The starting design was a nanobody directed against an anti-sigma factor antagonist from Terasakiella.

Target sequence: MDISVREQGDECIVYISGKISFLDHDLFKEMIENMASSKAKTCILDLFDCTQLDSAGLGFFMHAHESFKQHEIELHVRNAHDHVERLLNIARFKDFMSINQLPAEEHLKHF

Starting nanobody: QVQLVESGGGLVQAGGSLRLSCAASGRPVGDYDVGWFRQAPGKERDIVAAIERGEDIGYYADSVKGRFTISRDNAKNTVYLQMNSLKPEDTAVYYCNAKRQDARSGILDDSWGQGTQVTVSS

Predicted structure:
């Protein structure tokens, strides 16, 4: 997994590429901890370049959800597609986080 | 980096229509979050519409909602802004912007066109 962050105002966009697997635990945890200690009010995970997600990766998303909720950071996932989108749907992740459903006003803010 | 060229601006009477084009080259425009901005004389540049990578749905500022439509044609590598029911307050230079950040390198491609003038006479 490759990852980078862009900050704009109180919003952070996290760009993820490649495969999210158990090997990425420390990198994903570090991203969560850095976000929790930041001034961000919104975190957007951009999965456009993310091709694969396994069961460990689902756990990372749950950890992000819990940590960001505790720190009052809104979590949104955008551009989940193909295999990744299907896994998130089967696991019913839409029940506790925004997936491909960013509010209309947020779509203009990161320009 | 992507290169952007706007076209389709001009002089039009109030109530008229124009279609702006943002022709991209160097990379597929579908890899980018694309926005149309406008800047009137003495004012700040404001976003009016956006179409994000991975989506076919446009988003709009309140001032243009219901009148403007953004769309993307990947085969022509072009993003359009259809502007209907034009008002004198729509008079501005219109700019196309494309943004993409590489997850590995962290490099942001933040590309702008040269702009195209739209003038709406009363």
């Amino acid at each position: 997994m490759d990852i980078s962050v862009r900050e704009q105002g109180d919003e952070c966009i996290v760009y993820i590429s490649g495969k999210i697997s158990f090997l990425d635990h420390d990198l994903f945890k570090e991203m969560i901890e850095n976000m929790a200690s930041s001034k961000a009010k919104t975190c957007i995970l951009d999965l456009f370049d993310c091709t694969q997600l396994d069961s460990a990766g689902l756990g990372f998303f749950m950890h992000a959800h819990e940590s960001f909720k505790q720190h009052e950071i809104e979590l949104h996932v955008r551009n989940a597609h193909d295999h990744v989108e299907r896994l998130l749907n089967i696991a019913r992740f839409k029940d506790f986080m925004s997936i491909n459903q960013l509010p209309a006003e947020e779509h203009l803010k990161h320009f | 980096q992507v290169q952007l060229v706007e076209s389709g601006g001009g002089l039009v009477q109030a109530g008229g229509s124009l279609r702006l084009s943002c022709a991209a080259s160097g990379r597929p425009v579908g890899d980018y979050d694309v926005g149309w901005f406008r800047q009137a004389p003495g004012k700040e540049r404001d976003i009016v519409a956006a179409i994000e990578r991975g989506e076919d749905i446009g988003y709009y500022a309140d001032s243009v909602k219901g009148r403007f439509t953004i769309s993307r044609d990947n085969a022509k590598n072009t993003v359009y802004l259809q502007m209907n029911s034009l008002k004198p307050e729509d008079t501005a230079v219109y700019y196309c912007n494309a943004k993409r950040q590489d997850a590995r390198s962290g490099i942001l491609d933040d590309s702008w066109g040269q702009g195209t003038q739209v003038t709406v006479s009363s």

Residues are numbered sequentially along each chain, not by an antibody scheme. All structures and binding effects described here were computed, and none was measured.

The nanobody lay across the target's strands and C-terminal end. Its D33, F37, I47, A50 and K99 surrounded target F111, while its Y59 rested on the nearby helix. Binder D33 and E52 paired with target R78, and binder R53 and R100 reached an acidic patch formed by target D46 and D49. Residues 101 to 104 of CDR3 ran along the target's N-terminal strand. Each step was made on the running best, initially this design.

The first step was Q101->F, which, from what the model said, likely diminished binding greatly. The CDR3 glutamine had hydrogen-bonded to target S4 and the backbone of V5 while packing on R6 and Y15. The variant could not be placed with confidence. A phenyl ring offers neither donor nor acceptor, so the strand edge probably lost a partner it needed.

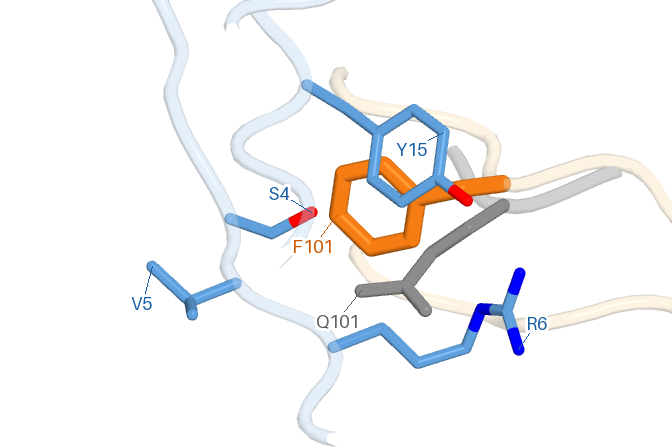
Q101->F overlaid on the earlier pose near target S4, V5, R6 and Y15, with the old side chain gray, the new one orange and target residues blue. The close-ups each come from a single predicted structure, whose polar contacts are dashed; some don't hold up in repeat predictions, and the text doesn't count them.

The binder with D33->K was predicted to bind less avidly than the running best. In CDR1, the aspartate had formed a salt bridge with target R78. Lysine kept the packing on F111 and found the backbone of target H107 and H110, but set a positive charge beside R78. Binder N97 gained contact with F111, while binder E52, R53 and D102 each lost a hydrogen bond. Trading attraction for repulsion likely outweighed the gains.

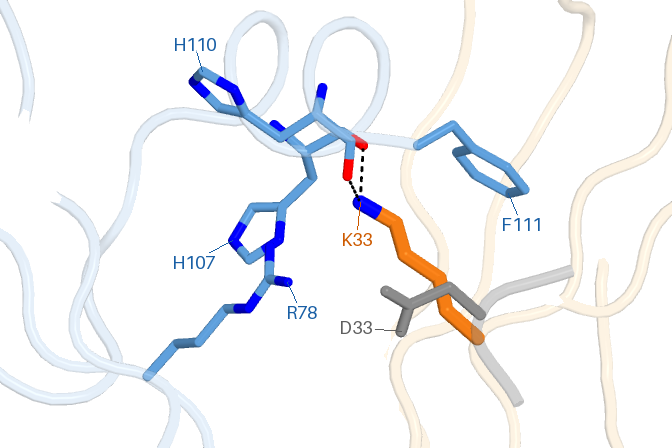
D33->K beside target R78, H107, H110 and F111.

Where Y59->D was made, predicted affinity fell steeply. The CDR2 tyrosine had covered target A104, H107 and L108 and hydrogen-bonded to H107. Aspartate, short and charged, presumably could not cover that helical face, and no reliable complex emerged.

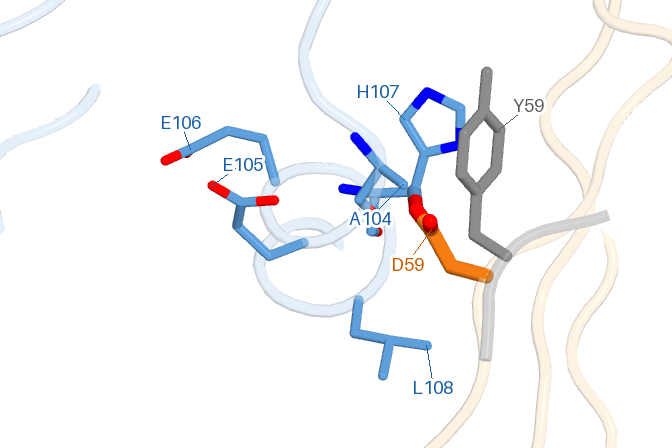
Y59->D beside target residues A104 to L108.

Given E55->D + D102->S, the model expected improved binding. E55 in CDR2 had only grazed target N79 and H107, and the shorter aspartate made no lasting contact. S102 in CDR3 kept the backbone hydrogen bond to target S4. Next door, binder A103 gained packing and a backbone-to-backbone hydrogen bond with target I3, although binder R53 lost its bond to N79. A closer fit along the strand may explain the gain, but neither edit could be credited alone. Both were carried forward.

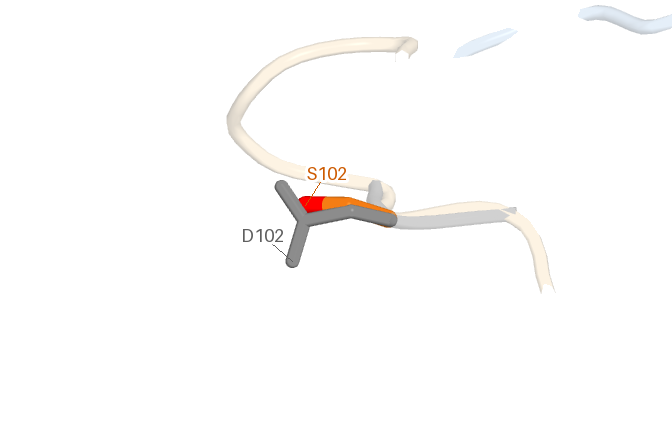
D102->S, with no target residue near enough to be drawn.

Scoring of E52->Y + L108->Q against the target placed it far below the running best in predicted binding. E52 in CDR2 had made a salt bridge with target R78 and hydrogen bonds to H107 and H110, while the binder's L108, in CDR3, had packed on target R6. The variant's position was left uncertain. Losing the carboxylate was a plausible cause, though the leucine's loss may have contributed.

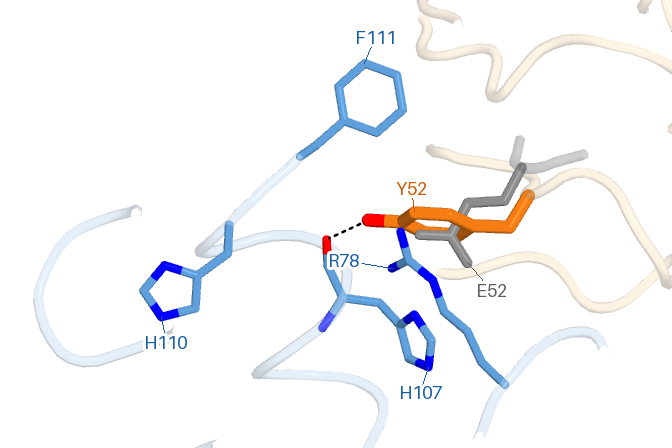
E52->Y beside target R78, H107, H110 and F111.

According to the model, R104->F likely weakened binding severely. In the running best, this CDR3 arginine had packed on target D2 and formed a salt bridge with it. Phenylalanine keeps bulk but cannot balance an acid's charge, which may be why no dependable arrangement was found.

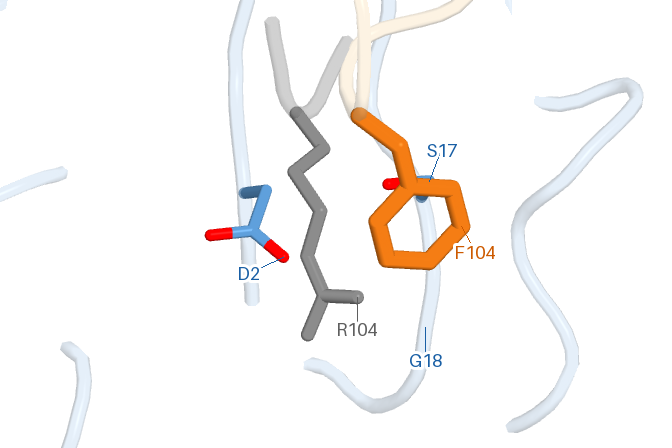
R104->F beside target D2, S17 and G18.

The binder with R53->E was expected to bind far less avidly than the running best. The CDR2 arginine had bridged target D46 and D49 and lain against F48. Glutamate would bring a third acid to two others, and their repulsion probably explained the lack of a trustworthy binding mode.

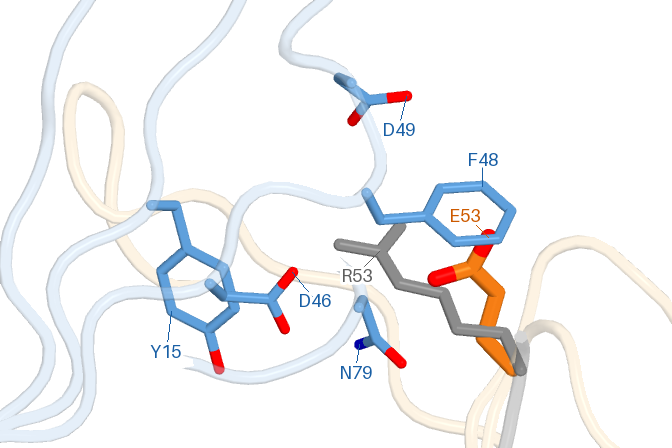
R53->E overlaid on the earlier pose near target Y15, D46, F48, D49 and N79.

With G35->H + Q101->V, modelled affinity dropped sharply. G35 in CDR1 had just brushed target F111, and Q101 had hydrogen-bonded to target S4 and packed on R6 and Y15. The model could not settle on a complex. Histidine might have crowded F111, and valine, like phenylalanine earlier, lacked the amide, but the two effects could not be separated.

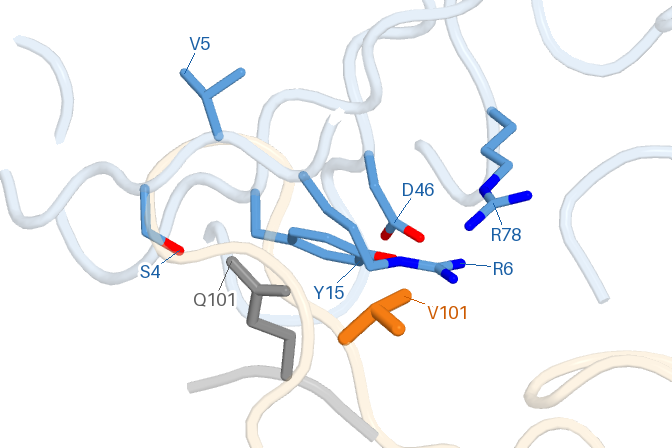
Q101->V overlaid on the earlier pose near target S4, V5, R6, Y15, D46 and R78.

Given D33->L, the model expected greatly diminished binding. Leucine resembles aspartate in shape and might still have touched target F111, but it could not pair with R78. Its placement was unreliable. Lysine, which had done less harm, had at least made substitute hydrogen bonds, suggesting that this site wanted polar contacts, preferably from an acid.

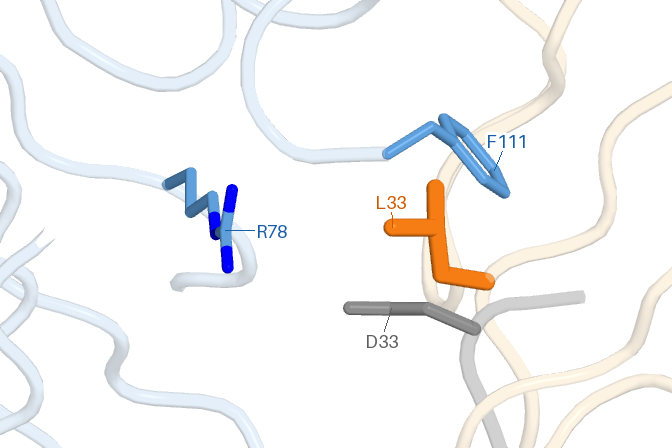
D33->L beside target R78 and F111.

Scoring of A50->W + E52->K put its predicted binding well beneath that of the running best. The small CDR2 alanine had packed on target F111, where tryptophan might not fit. Lysine replaced the salt bridge from E52 to target R78 with a like charge. Either change could have left the complex as ill defined as it was.

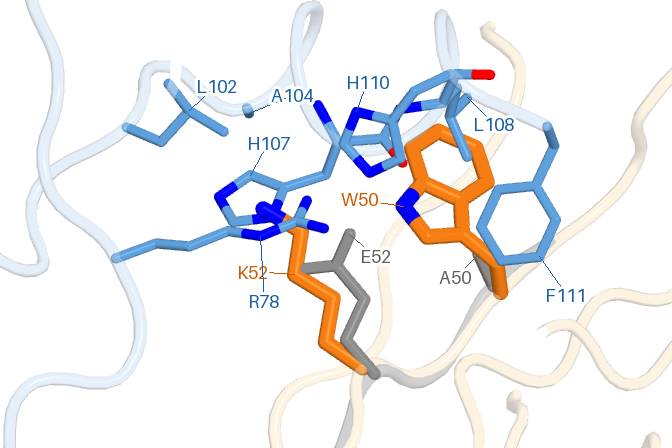
A50->W + E52->K overlaid on the earlier pose near target R78, L102, A104, H107, L108, H110 and F111.

From what the model said, E52->M likely reduced binding drastically, and it yielded no convincing complex. This step isolated position 52. Methionine has roughly the reach of glutamate, but no charge for target R78 and little ability to hydrogen-bond to H107 or H110. The carboxylate therefore seemed essential, consistent with both paired edits that had removed it.

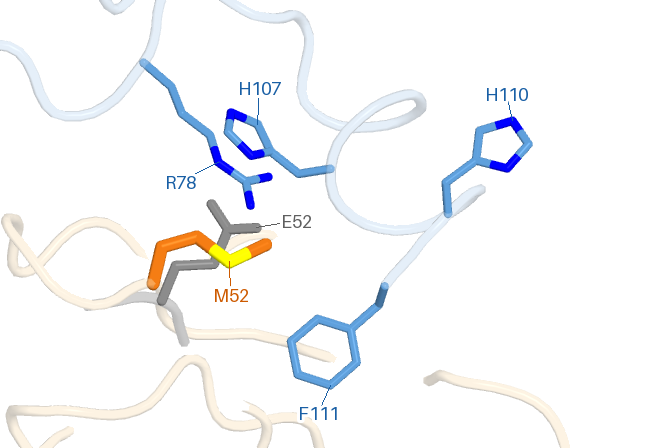
E52->M beside target R78, H107, H110 and F111.

The binder with R53->L was predicted to bind much less avidly than the running best. Leucine could in principle pack on target F48, but it offered nothing to D46 or D49, and the binding mode was doubtful. Since a neutral residue fared badly as well as an acidic one, avoiding repulsion was apparently not enough: the salt bridges themselves seemed to matter.

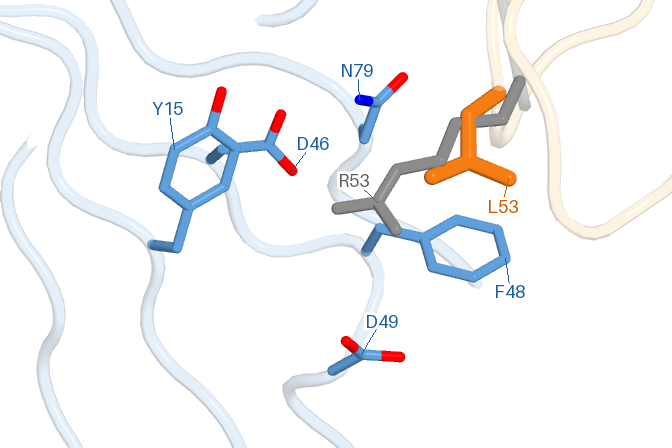
R53->L beside target Y15, D46, F48, D49 and N79.

Where D33->Y was made, computed affinity plunged. An aromatic ring might seem a good neighbor for target F111, but tyrosine gave up the salt bridge to R78 and added considerable bulk. No firm placement resulted, and its hydroxyl was apparently no substitute for the small acid.

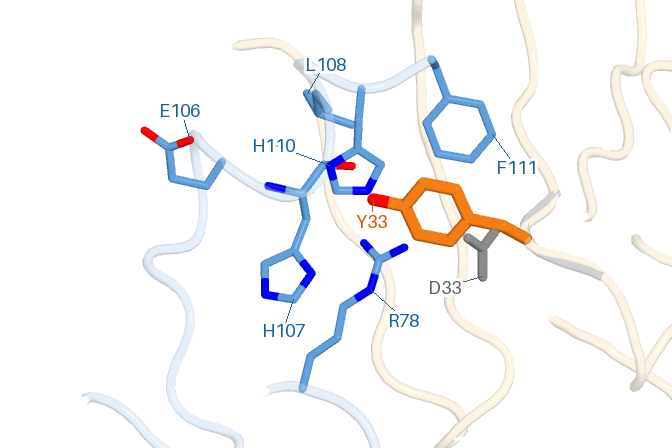
D33->Y overlaid on the earlier pose near target R78, E106, H107, L108, H110 and F111.

Given Y59->R, the model expected far weaker binding. Arginine is long and can donate hydrogen bonds, yet it gave no credible replacement for the tyrosine's contacts with target A104, H107 and L108. With both charges now disfavored here, the likely requirement was a broad, neutral ring against the helix.

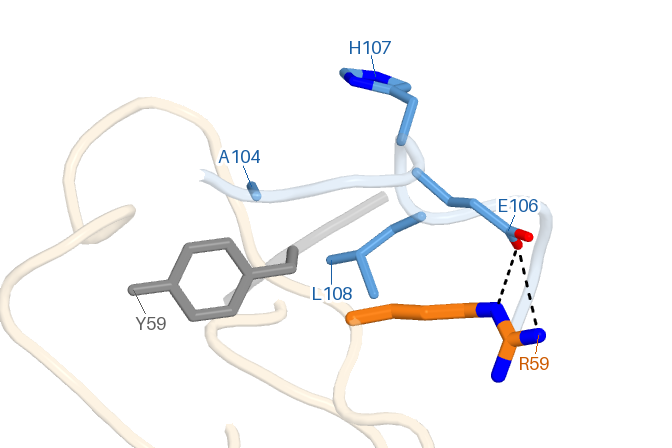
Y59->R beside target A104, E106, H107 and L108.

Scoring of A103->G placed it below the running best in predicted binding. The CDR3 alanine had nestled among target D2, I3, Y15, I16 and S17, with its backbone bonded to that of I3. Glycine made only a backbone hydrogen bond to S17, and binder R53 also lost its salt bridge to target D49. The single methyl group probably both filled a small hollow and steadied the loop.

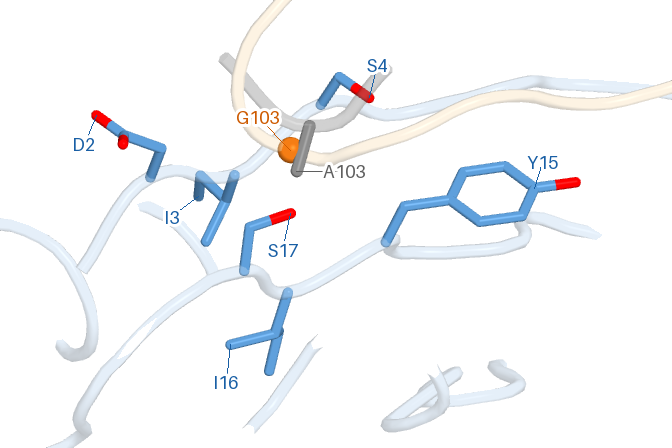
A103->G beside target D2, I3, S4, Y15, I16 and S17.

By the model's account, G30->H likely enhanced binding. This CDR1 position only skimmed target F48, before and after the edit. Elsewhere, binder R53 regained its backbone hydrogen bond to target N79, and binder A103 lost its packing on I3. Replacing a flexible glycine may have steadied the loop, but the contacts gave no clear explanation. H30 joined D55 and S102 in the running best.

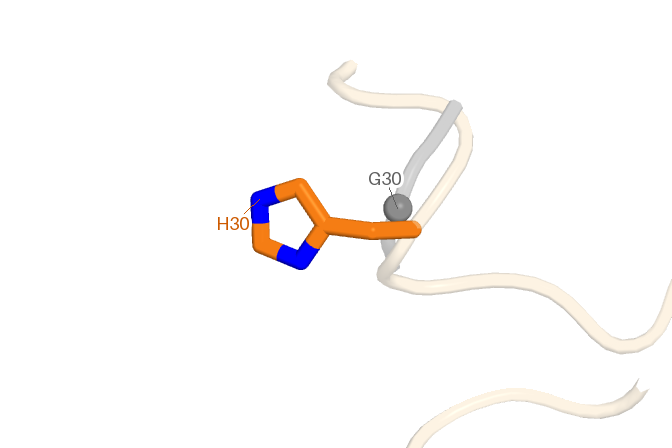
G30->H, with no target residue near enough to be drawn.

The binder with Y59->R + L108->N was expected to bind far less avidly than the running best. The edits removed the tyrosine from the target helix and the leucine that had packed on target R6, leaving the orientation unresolved. Y59->R had been very damaging by itself, so this step said little about the asparagine.

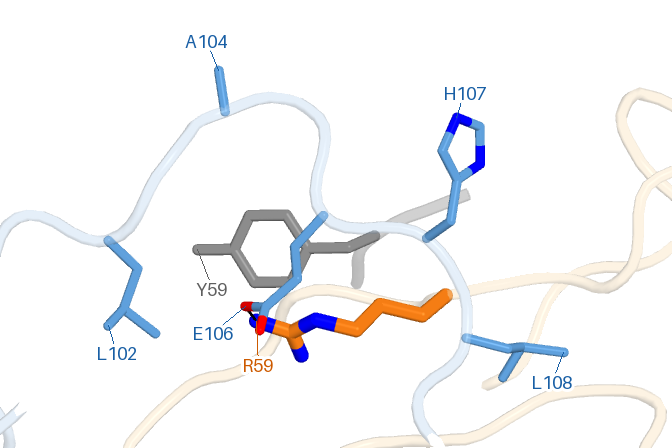
Y59->R beside target L102, A104, E106, H107 and L108.

Where R53->I + Q101->F was made, predicted affinity fell heavily. Two nonpolar side chains replaced the arginine that had paired with target D46 and D49 and the glutamine that had bonded to S4 and V5. The absence of a well-supported complex agreed with the earlier single edits at both positions.

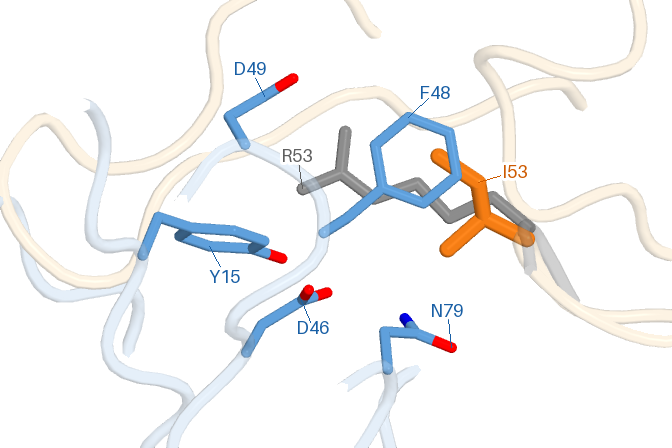
R53->I overlaid on the earlier pose near target Y15, D46, F48, D49 and N79.

Given S105->T, the model expected improved binding. Neither serine nor threonine at this CDR3 position made steady contact with the target, so the contacts did not account for the gain. The branched side chain may have restrained the loop, though that was conjecture. The edit was kept.

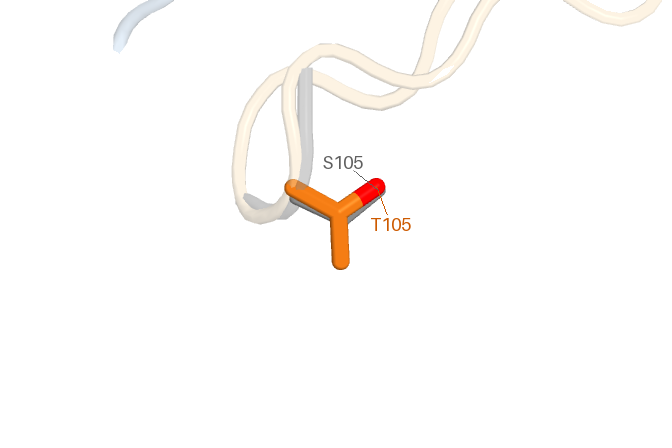
S105->T, with no target residue near enough to be drawn.

The best design overall thus carried G30->H + E55->D + D102->S + S105->T. It was predicted to bind far better than the start, through a confidently modelled interface.

Final nanobody: QVQLVESGGGLVQAGGSLRLSCAASGRPVHDYDVGWFRQAPGKERDIVAAIERGDDIGYYADSVKGRFTISRDNAKNTVYLQMNSLKPEDTAVYYCNAKRQSARTGILDDSWGQGTQVTVSS

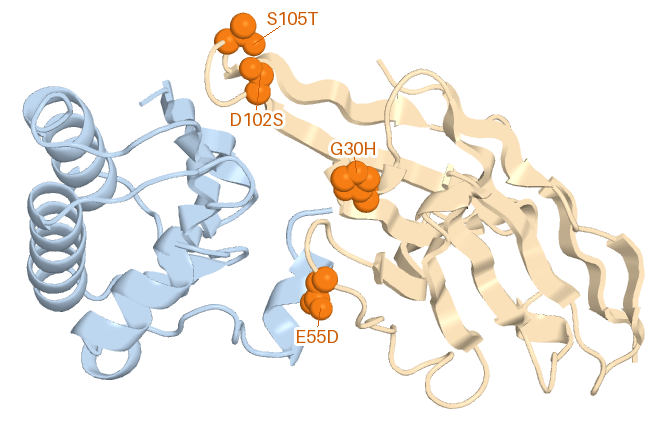
The whole final complex, with the target pale blue, the binder pale orange and the side chains that differ from the start as orange spheres.

The predictions favored a binder that matched this target's charges: acids at positions 33 and 52 facing target R78, arginine at 53 for target D46 and D49, and arginine at 104 beside target D2. They also favored tyrosine at 59 on the helix, glutamine at 101 to hydrogen-bond to the strand edge, and alanine rather than glycine at 103. Binder F37, I47, A50 and K99 kept their packing on target F111, and R100 its salt bridge to D49, though none was tested alone. The changes to avoid were reversing or removing the paired charges, swapping polar anchors for hydrophobic groups, and charging position 59. Predicted gains came from edits at the margins, where side chains made little or no contact and the central interactions stayed intact.